User: How can a binder grip a helical surface where exposed leucine and methionine lie beside a lysine, ringed by acids? The target is 2-dehydro-3-deoxy-6-phosphogalactonate aldolase from Gammaproteobacteria.

Target: MANLKANPFFQSLPLVAILRGILPSEILPAAKILIEEGYRFIEVPLNSPDALMSIKLLVDEYGDEAIVGAGTVTDQQKLIDVLETGAKLIVTPNMNPDVISIASKRGCIVMPGIQTTTEAFTALSCGASALKFFPAEVIGAKGIKAMKSVLPEGTVCLPVGGVAANKESMQEYLDVGADGFGLGSGLYQKGMSLEELKSRSHAYKKAWLGTQK

Starting 92-residue minibinder: GRLEREFLSFLDEITRSHLFIAKRYSADEEQYERLKKNWLKYKAKVTKEAKRIARENDEEEAKRKLRALRKEARKVNRNVLIKLYEEREARQ

This is the structural model for those sequences.
Amino acid sequence: MANLKANPFFQSLPLVAILRGILPSEILPAAKILIEEGYRFIEVPLNSPDALMSIKLLVDEYGDEAIVGAGTVTDQQKLIDVLETGAKLIVTPNMNPDVISIASKRGCIVMPGIQTTTEAFTALSCGASALKFFPAEVIGAKGIKAMKSVLPEGTVCLPVGGVAANKESMQEYLDVGADGFGLGSGLYQKGMSLEELKSRSHAYKKAWLGTQK
Amino acid sequence: GRLEREFLSFLDEITRSHLFIAKRYSADEEQYERLKKNWLKYKAKVTKEAKRIARENDEEEAKRKLRALRKEARKVNRNVLIKLYEEREARQ
């Protein structure tokens, strides 16, 4: 099992950039902005246009500087296709044991979505690197706190969904044991300019740094 | 040696994924076969160059040259794939 807490990229900035809807023509300039801002976890959801091409470009250009790959990898066939790109980051909205197990055995960082303790324990037993608490705004900090009370010590908790780019929003989750965040529509939306992405990515980094002192 | 094996492993990996994407996104078999042939010709050229560099006595200089060759191969790969996307977009 990969120890994400010990990973230097995760220690430096534990924020996962989710680029849903991005085009192949946009992925490299977008990734450059994110990498320059300090982001080291970038995923392209498979429901993005020609996603495998974007993922391949991302892996080839930034795979040595960051842990990059795919989101919305809901089943084994999709995983097989993603692995052909060289992706090392696998993010899913669902808890699919086959996807988690295969990706983990291939040395990928795997972040499956969970909402229940059974899903959480199953995901960990299959080799998940972190638990994506999704949607975080529905589960809530109280729900995360409750689940963390029975999960193994050291379990990496990543709230995803509705996390705002301010210290207060992030601190709410950190106080109950979150270790980082997945950043979706608040960070990037289809058709967004590079200028706007730079502004939003900076705001999320600033919010994160504000929680660290 | 080690430098050669690491570079050839990189080249094999980028080739596998390059051809996977080319096959998936080419308009027809003719386009795919052309892209495949061109890439494999390029791969052969890069392989020969990497082997020459790996035989150099100065290990640190060989490492620098292989890093530059890796960067060049990534640039060629990127340009081919972006052009493939642009042609695909134009057809649609």

Reply: It must cover the nonpolar atoms while leaving charges paired or in water, here using its helices 1 and 3. Every structure and binding effect, however plausible, is computed rather than measured.

User: What does the first trial, I14L with R74Y, do?

Reply: Binder I14, on helix 1, touches target K56 and D60; R74, on helix 3, bonds to target D64 and D60's backbone. Predicted affinity is about unchanged, so the start stays. L14 only grazes the target, while Y74 rests against D60.

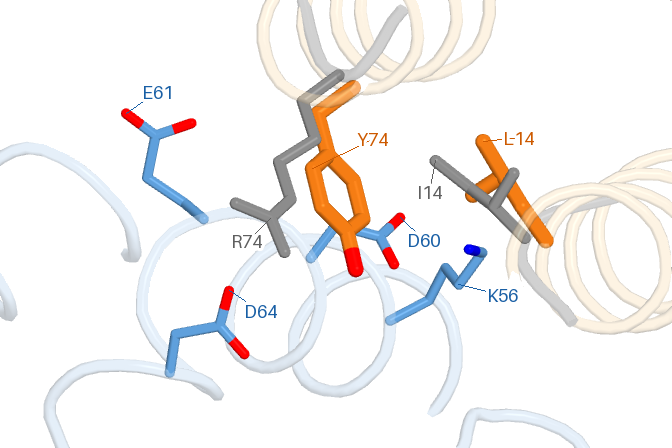
R74Y and I14L appear near target K56, D60 and D64, with old side chains gray, new ones orange and target residues blue. Throughout, dashed lines are the polar contacts of just the one model drawn; a bond that most other predictions lack is treated as absent in the text.

User: And R24L with R78K?

Reply: R24 touches target L52 and pairs with D81; R78 touches target L28 and L57 and pairs with E61. Computed binding goes up, making this the best design so far. L24 keeps L52, and K78 keeps L28 and E61. Leucine may suit its nonpolar neighbor, but neither mutation is isolated.

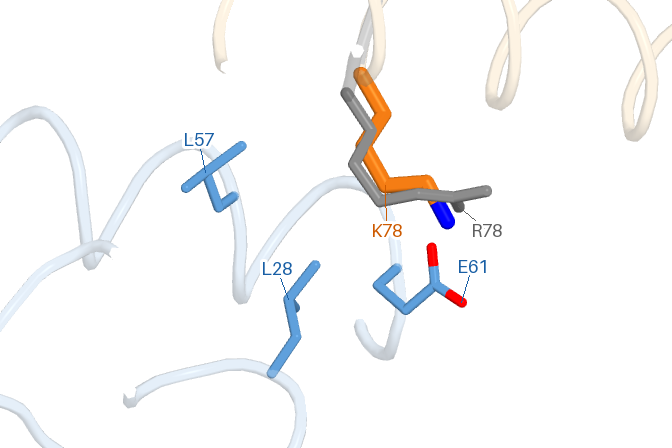
R78K is shown with target L28, L57 and E61.

User: Building on that, F20H and E89R?

Reply: F20 lies across target L52, D81 and E84; E89 sits near target D50. Predicted affinity decreases sharply. H20 retains only E84 and R89 has no stable partner, suggesting that uncovering L52 is costly.

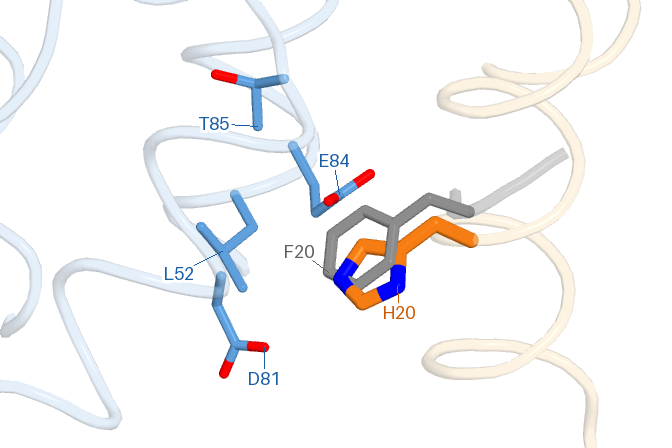
F20H appears beside target L52, D81 and E84.

User: What about I21A, Y25T and N77H?

Reply: I21 contacts target L52, M53 and K56, Y25 covers target D50 and M53, and N77 hydrogen-bonds to target D60. Computed binding goes down steeply. No reliable pose emerges; the smaller residues at 21 and 25 may leave the nonpolar center unfilled.

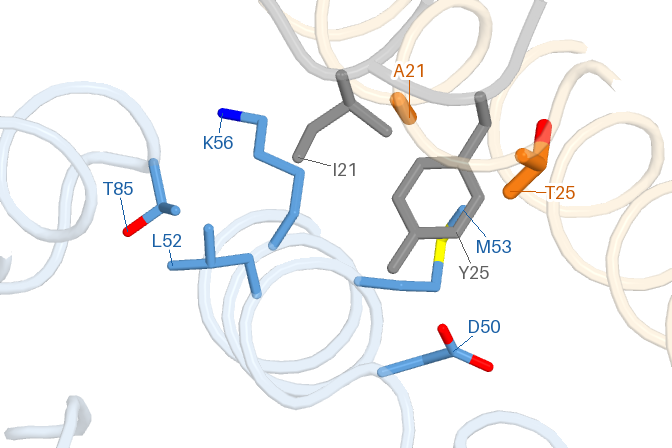
I21A and Y25T are shown with target D50, L52, M53 and K56.

User: S17E with L81I?

Reply: Both original residues touch target K56, with S17 hydrogen-bonding to it and also meeting T85. Predicted affinity decreases. I81 reaches target M53 and L57, and E17 forms a salt bridge with K56, possibly offset by repulsion from target D60.

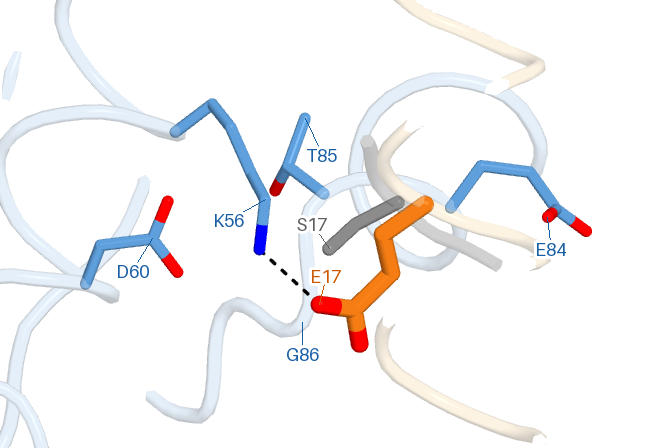
S17E appears among target K56, D60, E84 and T85.

User: How do S17D and I21L fare?

Reply: S17 and I21 share target K56, with I21 also covering L52 and M53. There is a large decrease in predicted affinity. The binder's placement becomes uncertain, so contacts cannot separate the effects of charge and shape.

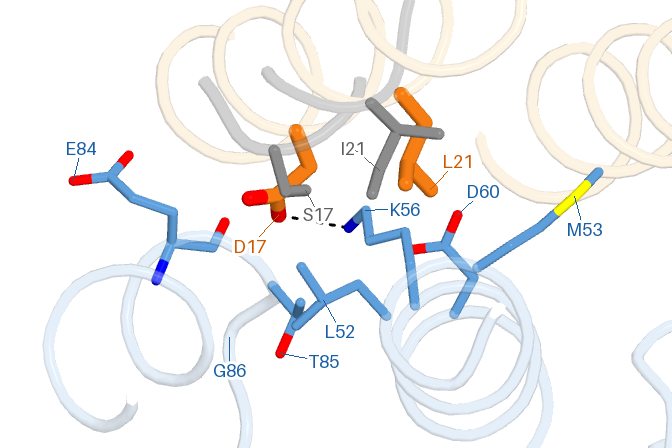
S17D and I21L are drawn with target L52, M53 and K56.

User: F20K with Y25H?

Reply: The original rings cover target L52 and M53, respectively, and adjacent acids. Computed binding goes far down. No convincing complex forms, perhaps because polar replacements cover that patch poorly.

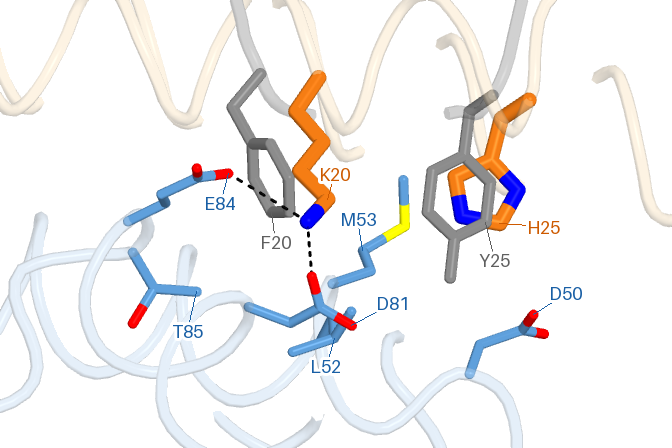
F20K and Y25H appear near target D50, L52, M53 and E84.

User: R16Y with Y85K?

Reply: R16 pairs with target E84, and Y85 lies against target P24, D50 and M53. Predicted affinity decreases greatly. The pose is unresolved, leaving lost ring packing and the lost ion pair as possible causes.

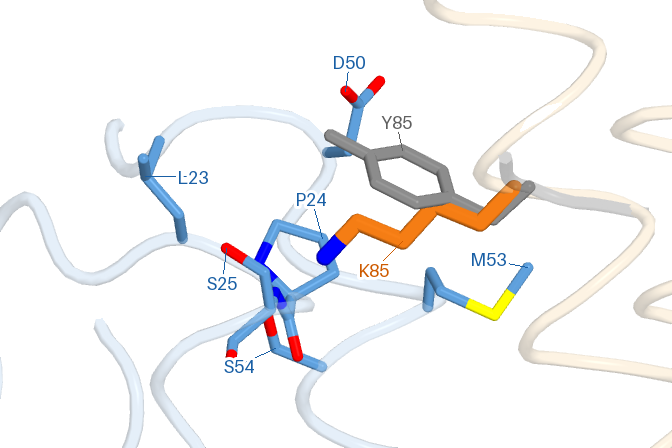
Y85K is overlaid on the earlier design's pose near target P24, D50 and M53.

User: What of I21L with K78R?

Reply: I21 spans target L52, M53 and K56; K78 meets target L28 and E61. Computed binding goes down sharply. R78 keeps both partners, whereas L21 loses L52, which suggests that isoleucine's branching matters.

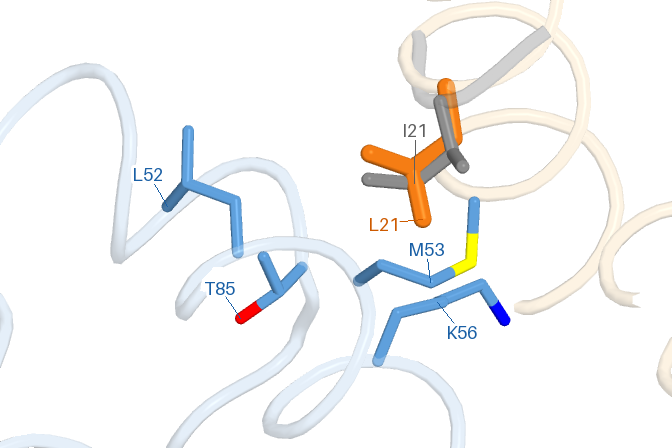
I21L is shown against target L52, M53 and K56.

User: R74H and N77H?

Reply: Both original residues hydrogen-bond to target D60, and R74 also pairs with D64. This trial brings a steep decrease in predicted affinity. Both histidines still contact D60, but H74 lacks the salt bridge and binder I14 and S17 lose contacts. H77, now against target K56, may crowd helix 1.

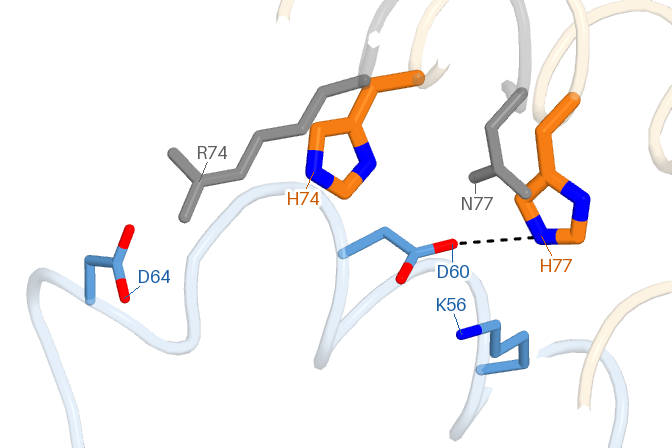
N77H and R74H appear with target K56, D60 and D64.

User: S17L with K78F?

Reply: S17 hydrogen-bonds to target K56, and K78 pairs with target E61. Computed binding goes down heavily. There is no dependable pose; plausibly these bulky nonpolar groups cannot replace the polar bonds.

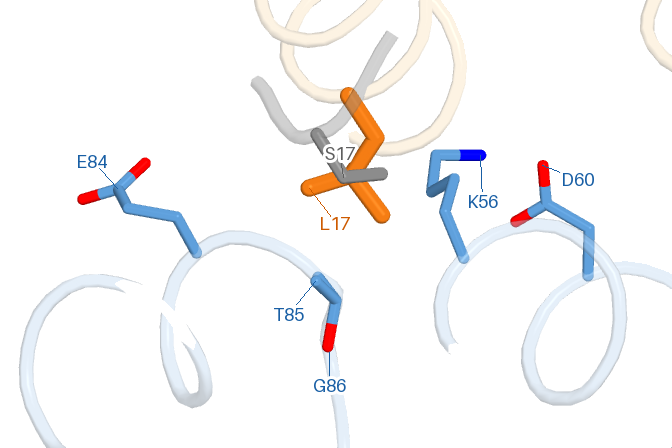
S17L is drawn near target K56 and T85.

User: H18Y with F20R?

Reply: H18 grazes target K56, while F20 covers target L52, D81 and E84. Predicted affinity decreases markedly. Y18 stays peripheral, and R20 pairs with D81 but leaves L52. A salt bridge seems a poor substitute for the ring.

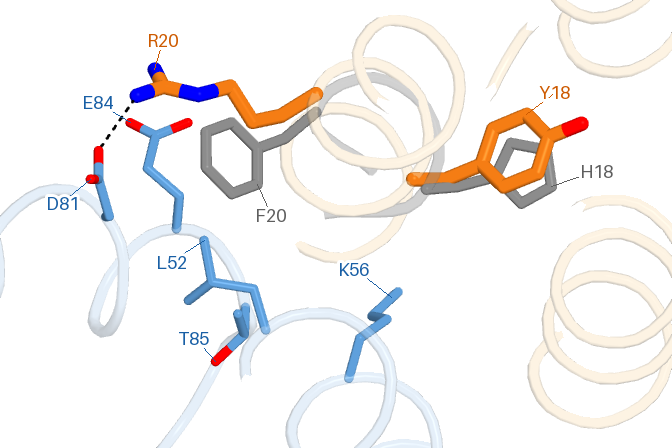
F20R and H18Y appear with target L52, K56, D81 and E84.

User: And L24A with Y85R?

Reply: L24 touches target L52; Y85 covers target P24, D50 and M53. Computed binding goes down a long way. A24 makes no lasting contact, and R85 keeps P24 and M53 but trades D50 for S25. Either mutation could thin the nonpolar cover.

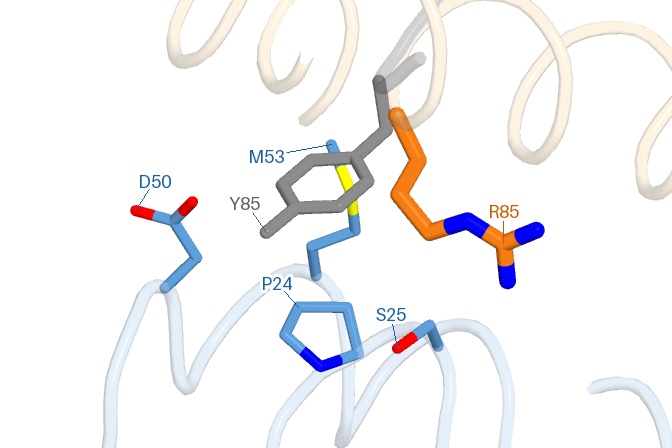
Y85R is shown beside target P24, S25, D50 and M53.

User: What happens with R70D, N77S and R88Y?

Reply: R70 and R88 pair with target D64 and D50, respectively, and N77 bonds to target D60. Predicted affinity increases, and all three carry forward. D70 faces a like charge, and S77 and Y88 scarcely reach the target, so their contacts do not explain it. Added packing elsewhere, including binder L81 against target M53, may contribute.

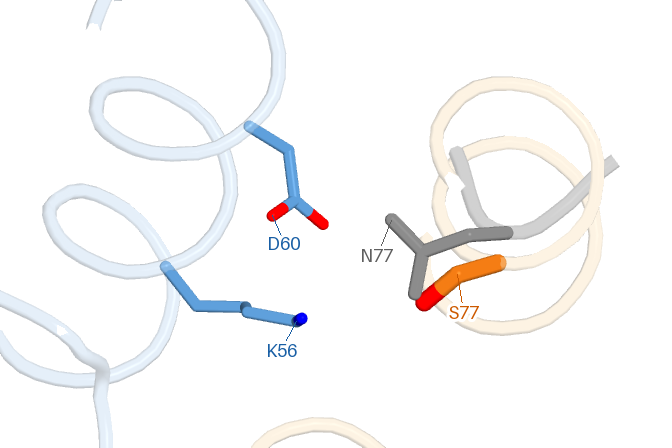
N77S appears near target K56 and D60.

User: From there, R74E with L81M?

Reply: R74 now pairs with target D60, and L81 touches target M53 and K56. Computed binding goes down. M81 keeps both partners, while E74 sits near target D64, making repulsion a likely cause.

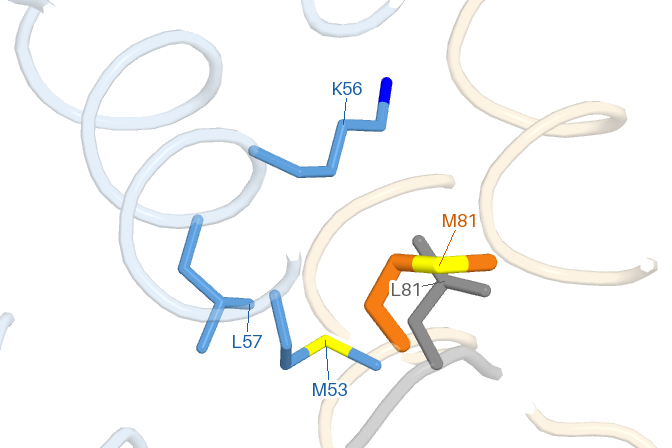
L81M is drawn with target M53, K56 and L57.

User: R16E with H18D?

Reply: R16 pairs with target E84; H18 brushes target K56. Predicted affinity holds roughly steady, and neither mutation is kept. E16 disengages while D18 pairs with K56, near target D60, so one salt bridge may replace another.

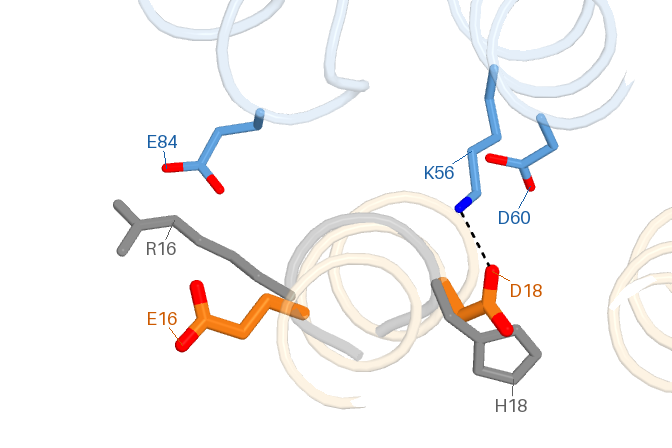
H18D and R16E appear beside target K56, D60 and E84.

User: I14N with D70R?

Reply: I14 now only skims target K56, and D70 lies near target D64. Computed binding goes up, giving a new best design so far. N14 hydrogen-bonds to K56, the restored R70 pairs with D64, and S77 bonds to target D60. Better polar matching probably helps, though the mutations' shares are unknown.

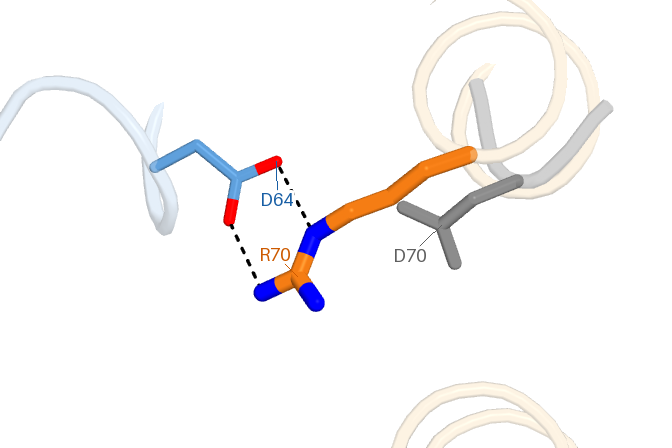
D70R is shown with target D64.

User: N14L with V80T?

Reply: N14 bonds to target K56, while V80 has no regular partner. Predicted affinity is essentially level, so neither is adopted. L14 skims K56 and D60, and T80 stays unengaged, suggesting that the hydrogen bond at 14 is dispensable.

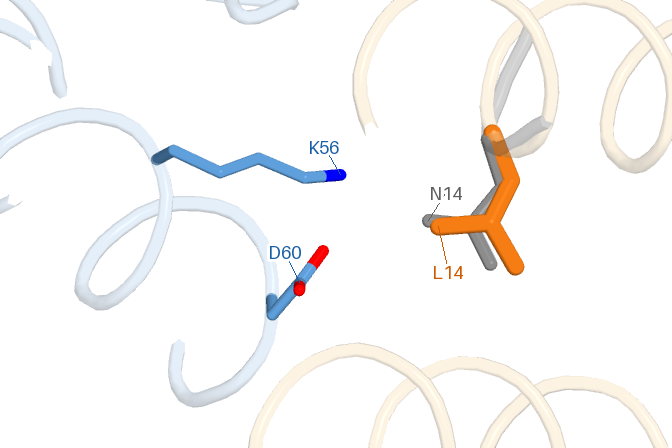
N14L appears near target K56 and D60.

User: Which design is best overall?

Reply: The one carrying I14N, R24L, N77S, R78K and R88Y. Its predicted affinity is far above the start's, and its interface is modelled with confidence.

Sequence: GRLEREFLSFLDENTRSHLFIAKLYSADEEQYERLKKNWLKYKAKVTKEAKRIARENDEEEAKRKLRALRKEARKVSKNVLIKLYEEYEARQ

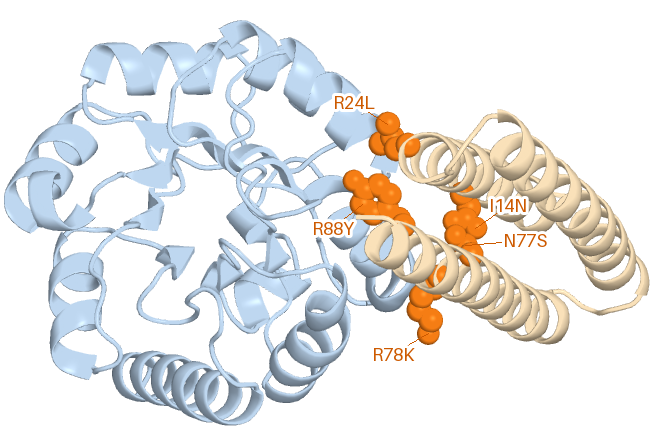
The whole complex shows the target in pale blue, the binder in pale orange and side chains differing from the start as orange spheres.

User: What does this target want from a binder?

Reply: The predictions favor a fitted nonpolar center: rings at binder 20, 25 and 85, isoleucine at 21 and leucine at 81, covering target L52, M53 and P24. Around it, they favor small polar residues at binder 17 and 77, facing target K56 and D60, and positive ones at 70, 74 and 78, facing target D64 and E61. Binder positions 14 and 18 appear more tolerant.

They disfavor designs that shrink the center or make it polar, place bulk or acid at 17, or put acid at 74. Because the mutations come in groups, these preferences are inferences, and a new salt bridge is no guarantee of higher predicted affinity.